Editing a nanobody against an IraD/Gp25-like protein

The target is an IraD/Gp25-like domain-containing protein from Myxococcia.

Target sequence: MSTRGLLSRLEKGHLHPSSHKETPLESITRHLRVLLNTRRGESVSSPGYGILDFNDVVHSYPSALQKIQTSIRTAIQEYEPRLKNVVVVHVPDVHEPAALKFEITAQLALKGSREVLRFRTRVGAGGQLELW

Starting nanobody, numbered sequentially rather than by an antibody scheme: QVQLQESGGGLVQPGGSLRLSCAASGFTFSDYSMNWVRQAPGEGREWVSSIFKSRGITYYADSVKGRFTIARDNVKNTLYLLMDSLKSDDTAVYYCAREDPSRPIVSFGHMSWGQGTQVTVSS

The predicted pose of the binder on its target:
């Protein structure tokens, strides 16, 4: 894949163009999308990177919820050092009871920051984790 | 329209206790996650605690864990912060803040804020 192709995709809605200075929040968000959608073992250079495959545990629902929450929390704690005190909570949706929605709460671990961040995520039909 | 009014602040000695309240109106209180955030003189805002909208799940900053308790009364549309074992470091204006539930990512810039209540811990 050429460098121009990657930049074109970023400009078309994945990330803002490289001429825009990315904020820490934008950078963290971009990384979480990659991290939480990488199957553990997929990265040759970092085989611990990623989370469990949702399809491997979905049939053990609802007991799978704890495994998914733990996998997300530990991946963020290990591979996103700008976040600390990570908590992952399953959020039931009355209108979509089969939907897997999680809220991820963390403190920003950047110098001088005392801010909380909350990321609202869901597992889509294809097993992809999306920010909602 | 969204109105958040904090109360219950005051002067207290170290080791003392206070209960802060935040009266909410102009929205369906039970549908929103709520936060306490404080600002000490000359400093930026510091997150203190959060409570999830419907399940009572609570989160605390390390600096207050074990001493502060966040609670909500969805019948009275009121958020509470019960503060025990107060220290001089807890001196700050305390704000009630409502999260925007429509956003996938929430930070201080994505909250609605009250006007704050002063807590002063001094001997």
């Amino acid at each position: 894949m050429s460098t121009r192709g990657l930049l074109s995709r970023l400009e078309k809605g994945h990330l803002h163009p490289s001429s825009h200075k990315e904020t820490p929040l934008e950078s963290i968000t971009r990384h979480l999308r990659v991290l939480l959608n990488t199957r553990r073992g997929e990265s040759v250079s970092s085989p611990g990177y990623g989370i469990l495959d949702f399809n491997d545990v979905v049939h053990s629902y609802p007991s799978a919820l704890q495994k998914i929450q733990t996998s997300i929390r530990t991946a963020i704690q290990e591979y996103e050092p700008r976040l600390k005190n990570v908590v992952v909570v399953h959020v039931p949706d009355v209108h979509e009871p089969a939907a897997l929605k999680f809220e991820i709460t963390a403190q920003l671990a950047l110098k001088g920051s005392r801010e909380v961040l909350r990321f609202r995520t869901r597992v889509g039909a294809g097993g992809q984790l999306e920010l909602w | 329209q969204v109105q958040l009014q904090e109360s219950g602040g005051g002067l207290v000695q170290p080791g003392g206790s206070l209960r802060l309240s935040c009266a909410a109106s102009g929205f369906t209180f039970s549908d929103y996650s709520m936060n306490w955030v404080r600002q000490a003189p000359g400093e930026g805002r510091e997150w203190v605690s959060s409570i999830f909208k419907s399940r009572g799940i609570t989160y605390y900053a390390d600096s207050v864990k074990g001493r502060f308790t966040i609670a909500r009364d969805n019948v009275k549309n009121t958020l509470y912060l019960l503060m025990d074992s107060l220290k001089s470091d807890d001196t700050a204006v305390y704000y009630c803040a409502r999260e925007d539930p429509s956003r996938p990512i929430v930070s201080f810039g994505h909250m609605s804020w009250g006007q704050g209540t002063q807590v002063t811990v001094s001997s």

All structures and effects on binding described here are computed predictions, not laboratory measurements.

Round 1 changes binder Ser33 to Phe in CDR1, where the serine makes no consistent contact with the target. With Phe33 in place, predicted binding rises. The ring lies against target Glu103, probably filling space that serine cannot reach. The edit joins the parent sequence, the best design so far, against which each new variant is compared.

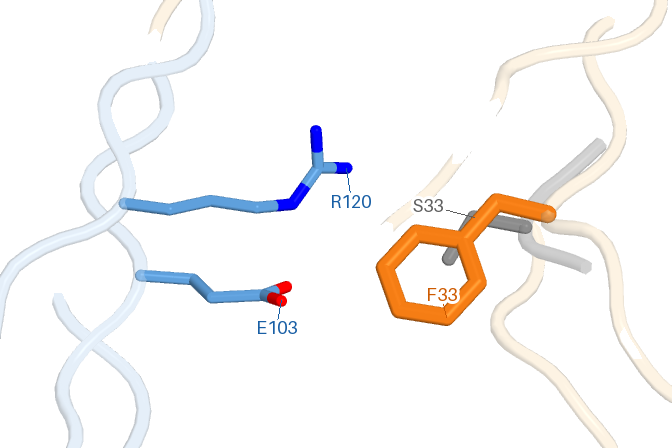
Ser33 to Phe, with the old side chain in gray, the new one in orange, and target Glu103 and Arg120 in blue. Dashes in these pictures mark polar contacts in a single prediction; only those that persist from model to model count as bonds in the text.

Round 2 combines Tyr59 to Gln, Glu99 to Gln and Arg103 to Trp. Binder Tyr59 rests on target Val87 and Thr105, Glu99 forms salt bridges with target Arg118 and Arg120, and the backbone of binder Arg103 hydrogen-bonds to target Arg120. Predicted affinity after these edits is greatly reduced. No reliable bound arrangement emerges. Removing a negative charge beside the target arginines is a plausible cause, but the edits cannot be separated, and none is kept.

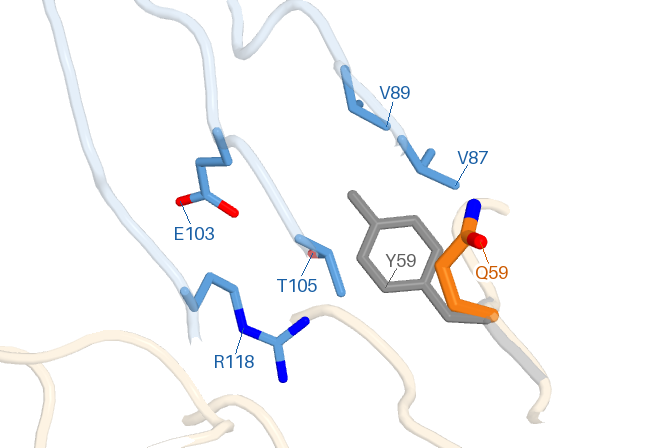
Tyr59 to Gln, with the variant laid onto the earlier design's pose, beside target Val87, Val89 and Thr105.

Round 3 changes Phe108 to Val in CDR3. The phenylalanine leans on target Glu115 and hydrogen-bonds to it through the backbone. Under this edit, modelled affinity goes down sharply, and the nanobody can no longer be placed with confidence. Valine offers the same backbone groups, so the ring may be needed for packing or loop shape. Phe108 stays.

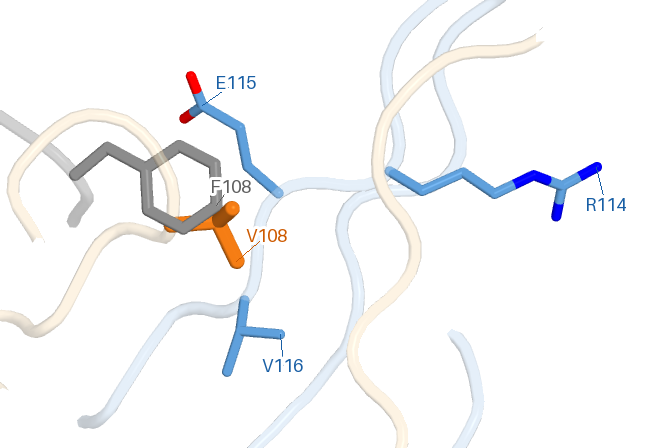
Phe108 to Val, with target Arg114, Glu115 and Val116.

Round 4 changes Phe33 to Ile, replacing the ring that touches target Glu103. With Ile33 in place, predicted binding falls. Isoleucine meets target Arg118 instead, and binder Pro101 loses its backbone hydrogen bond to target Arg120. A flat ring seems to fit here better than a branched aliphatic chain, and the edit is dropped.

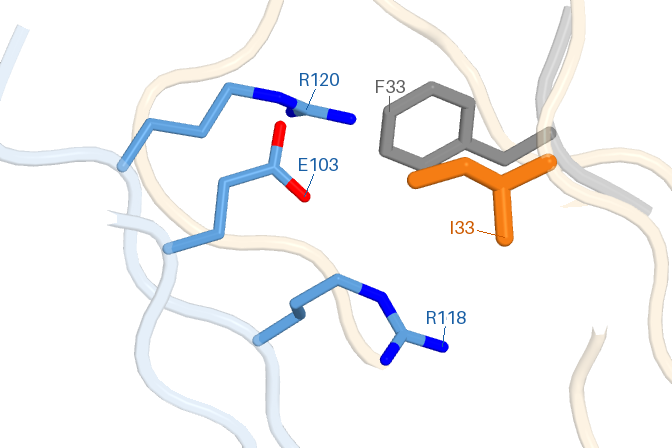
Phe33 to Ile, with target Glu103, Arg118 and Arg120.

Round 5 changes Glu99 to Asp, shortening the acid that pairs with target Arg118 and Arg120. Computed affinity afterward is about unchanged. Aspartate keeps only the bridge to Arg118, and binder Asp100 loses its backbone bond to Arg120. Meanwhile, binder Phe33 gains contact with Arg118, and Phe52 shifts from target Glu103 to Val91. The gains and losses may cancel. The parent sequence retains Glu99.

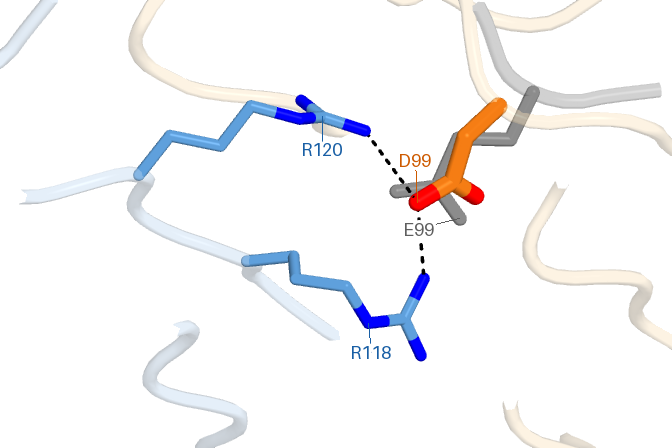
Glu99 to Asp, with target Arg118 and Arg120.

Round 6 combines Asn35 to Asp, Tyr59 to Phe and Phe108 to Tyr. Binder Asn35 hydrogen-bonds to target Arg118, Tyr59 covers target Val87 and Thr105, and Phe108 meets target Glu115. Under these edits, predicted affinity goes down steeply. Each looks conservative, yet together they leave no trustworthy complex from which to identify the cause. All are discarded.

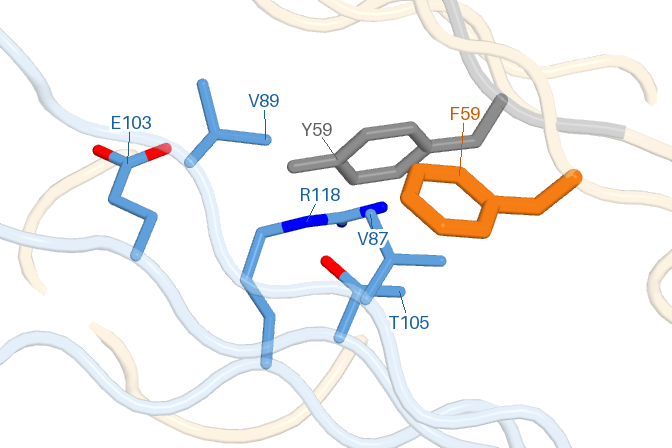
Tyr59 to Phe, with target Val87, Val89 and Thr105.

Round 7 changes Tyr59 to Leu in CDR2, where the ring spans target Val87 and Thr105. With Leu59 in place, modelled binding falls. Leucine reaches only Thr105, which suggests that it takes a broader side chain to cover both of these strand residues. Tyr59 stays.

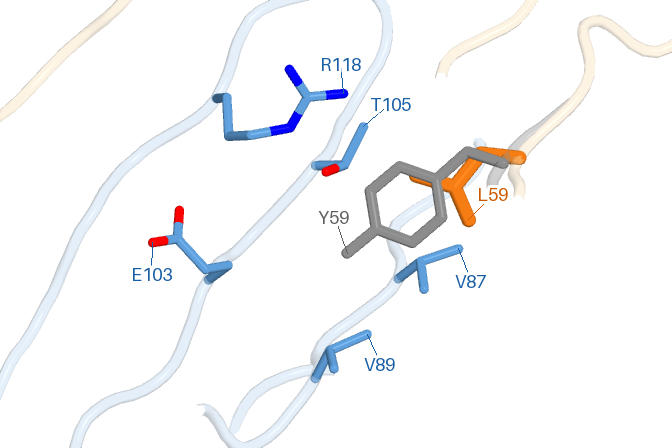
Tyr59 to Leu, with target Val87, Val89 and Thr105.

Round 8 changes Asn35 to Glu, replacing a hydrogen-bond partner of target Arg118. Expected affinity after the edit is greatly reduced, with no dependable bound structure. An acid near arginine sounds attractive, but the longer chain may crowd the site or repel binder Glu99, which already engages that arginine. Asn35 is retained.

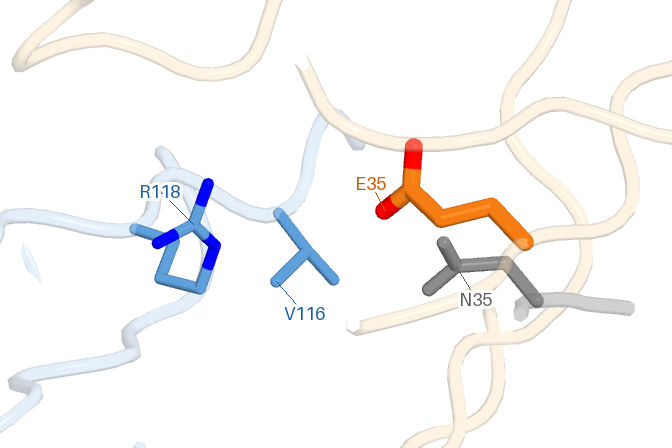
Asn35 to Glu, with target Val116 and Arg118.

Round 9 combines Phe33 to Trp, Glu99 to Asp and Ile105 to Val. Binder Phe33 touches target Glu103, Glu99 pairs with target Arg118 and Arg120, and Ile105 sits among target Leu25, Thr29, Phe119 and Leu131. Under these edits, predicted affinity goes up.

Trp33 hydrogen-bonds to target Glu103 and lies against Arg118, Asp99 keeps the Arg118 bridge, and Val105 retains target Leu25 and Phe119. Nearby packing shifts too: binder Pro101 gains contact with target Arg120, while Tyr59 loses target Thr105. Tryptophan may help by offering both a broad face and a hydrogen-bond donor, but its share is not isolated. All three edits enter the parent sequence.

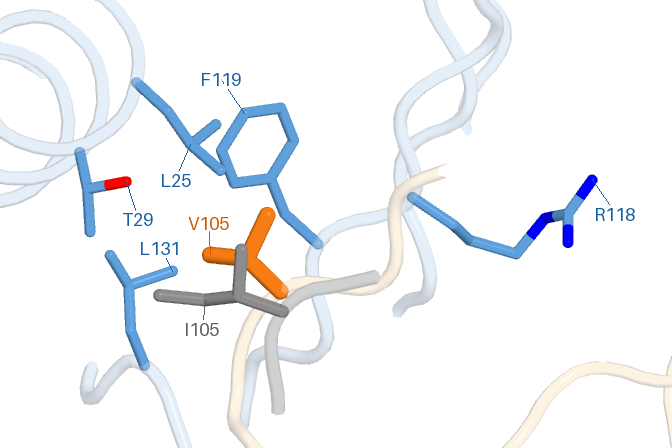
Ile105 to Val, with target Leu25, Thr29, Phe119 and Leu131.

Round 10 changes Pro104 to Gly in CDR3. The proline rests on target Leu131 and Trp132 and shares a backbone hydrogen bond with target Arg120. With Gly104 in place, predicted binding rises. Glycine only grazes the target, and binder Ser107 loses its hydrogen bond to target Glu115. However, Val105 now reaches target Trp132, and Val106 settles against target Arg118. A more flexible backbone may let these neighbors seat better. The edit is carried forward.

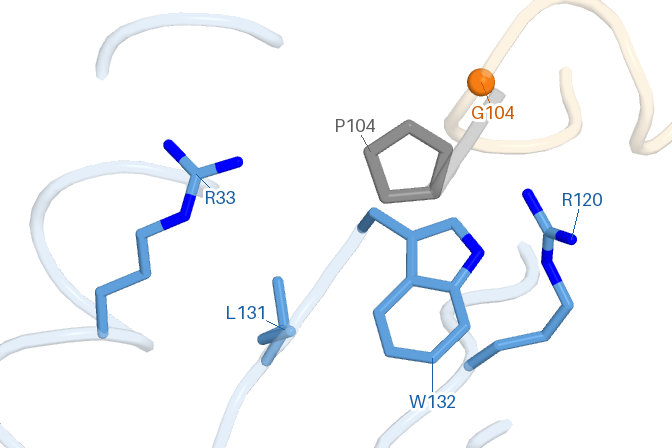
Pro104 to Gly, with target Arg120, Leu131 and Trp132.

Round 11 combines Trp33 to Glu, Tyr59 to Ala and Val105 to Met. In the current parent sequence, Trp33 touches target Val89 and Arg118 and bonds to Glu103, Tyr59 again covers target Val87 and Thr105, and Val105 meets target Leu25, Phe119 and Trp132. Computed affinity after these edits is greatly reduced.

Glu33 puts a negative charge beside target Glu103, which also loses its salt bridge to binder Lys53. Ala59 scarcely reaches Val87, and Met105 trades target Trp132 for Leu117. Repulsion and lost packing probably both contribute, and the variant is set aside.

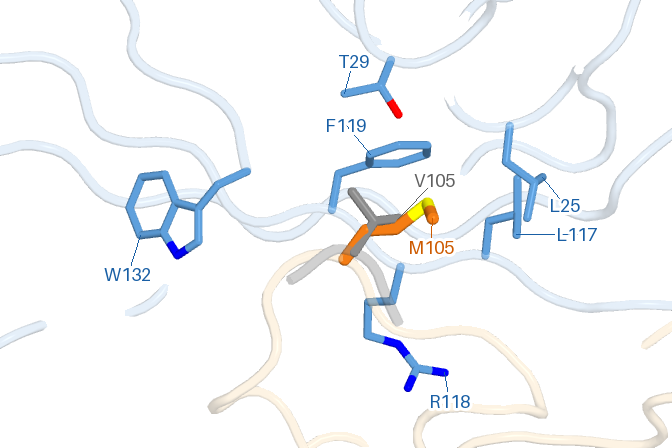
Val105 to Met, with target Leu25, Leu117, Phe119 and Trp132.

Round 12 combines Phe52 to Arg, Lys53 to Glu and Ser107 to Leu. Binder Phe52 lies on target Val89 and Val91, Lys53 pairs with target Glu103, and Ser107 brushes target Leu25 and Glu115 through Leu117. Under these edits, modelled affinity goes down sharply. The complex is too uncertain to read, though reversing the charge facing Glu103 and putting arginine on nonpolar valines are both plausible costs. None of the edits is kept.

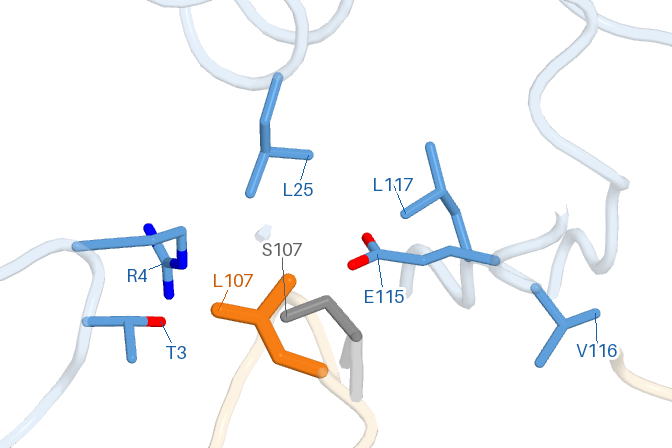
Ser107 to Leu, with target Leu25, Glu115, Val116 and Leu117.

Round 13 changes Ser50 to Thr in CDR2, where the serine hydrogen-bonds to target Arg118. With Thr50 in place, predicted binding falls steeply. Threonine hardly contacts Arg118, the bridge from binder Lys53 to target Glu103 disappears, and target Arg120 switches from binder Pro101 to Asp99 and Asp100. The extra methyl group may disturb a closely fitted site. Ser50 stays.

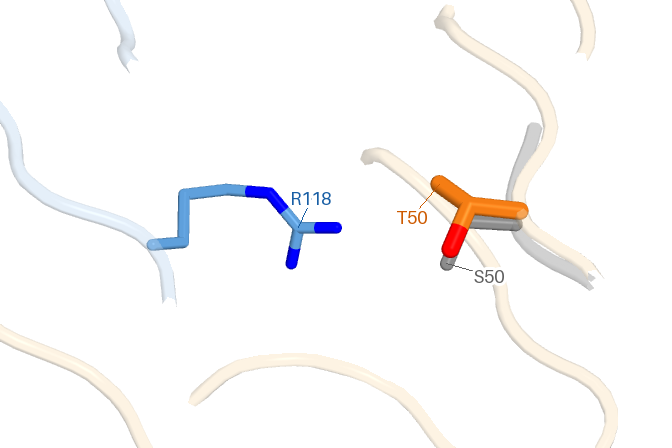
Ser50 to Thr, with target Arg118.

Round 14 combines Trp33 to Pro, Val105 to Ile and Gly109 to Asp. Binder Trp33 engages target Val89, Glu103 and Arg118, Val105 meets target Leu25, Phe119 and Trp132, and Gly109 just skims target Glu115. Expected affinity after these edits is greatly reduced.

Pro33 makes only glancing contact with Glu103, Ile105 exchanges target Trp132 for Thr29, and Asp109 finds no stable partner. Binder Lys53 and Pro101 also lose their target contacts. Removing the tryptophan ring is a likely cost, although the other edits may share in it. The parent sequence is unchanged.

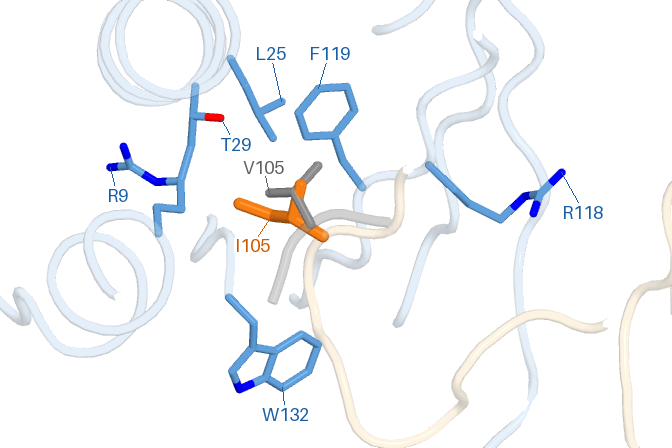
Val105 to Ile, with target Leu25, Thr29, Phe119 and Trp132.

Round 15 combines Trp33 to Asn, Ser50 to Thr and Phe108 to Thr. Binder Trp33 contacts target Val89, Glu103 and Arg118, Ser50 bonds to that same arginine, and Phe108 lies against target Arg114 and Glu115. Under these edits, predicted affinity goes down sharply.

All three new side chains form hydrogen bonds, to target Glu103, Arg118 and Glu115 respectively. Yet the packing of both rings is gone, as are the links from binder Asn35 to Arg118 and Lys53 to Glu103. Polar contacts apparently do not make up for these losses, though Thr50, costly on its own, could explain much of the drop. The edits are discarded.

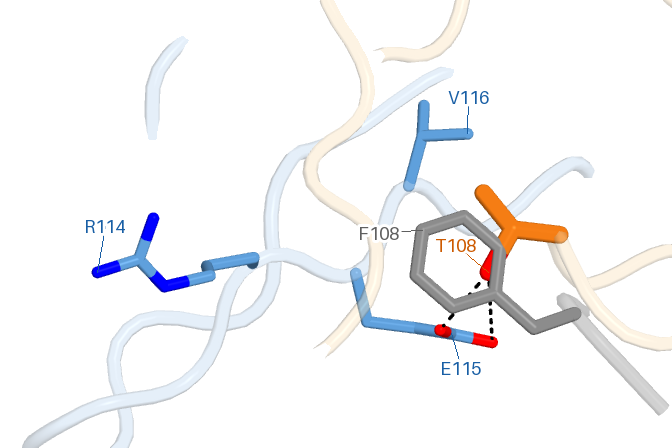
Phe108 to Thr, with target Arg114, Glu115 and Val116.

The best design overall is the parent sequence from round 10, which is predicted to bind far better than the start. Its net edits are Ser33 to Trp, Glu99 to Asp, Pro104 to Gly and Ile105 to Val.

Final sequence: QVQLQESGGGLVQPGGSLRLSCAASGFTFSDYWMNWVRQAPGEGREWVSSIFKSRGITYYADSVKGRFTIARDNVKNTLYLLMDSLKSDDTAVYYCARDDPSRGVVSFGHMSWGQGTQVTVSS

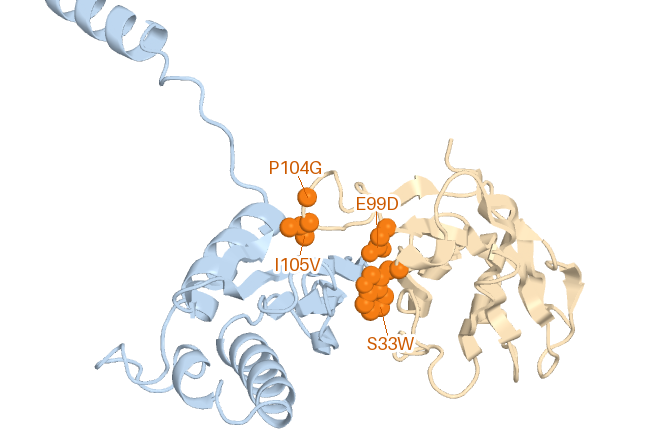
The whole final complex, with the target in pale blue, the binder in pale orange, and side chains that differ from the start as orange spheres.

The predictions favor a binder that follows the target from Arg114 to Arg120 and fits closely around Arg118. That arginine is served by small polar side chains at binder Asn35 and Ser50 and by an acid at 99, where Asp and Glu fare about equally. Binder Trp47, Pro101 and Val106 add backbone hydrogen bonds along this stretch, and framework Glu43 and Glu46 pair with target Arg114, though no edit tests these positions.

Around this center, the predictions favor aromatic side chains: Trp33 by target Glu103 and Arg118, Tyr59 over target Val87 and Thr105, and Phe108 against target Glu115. They also favor glycine at binder position 104, next to a hydrophobic residue at 105 that reaches target Leu25, Phe119 and Trp132. Binder Phe52 and Lys53 suit their nonpolar and acidic partners, although they are edited only in combination. The predictions argue against trading the rings for smaller side chains, placing acids opposite target Glu103, or introducing Glu35 or Thr50 beside target Arg118.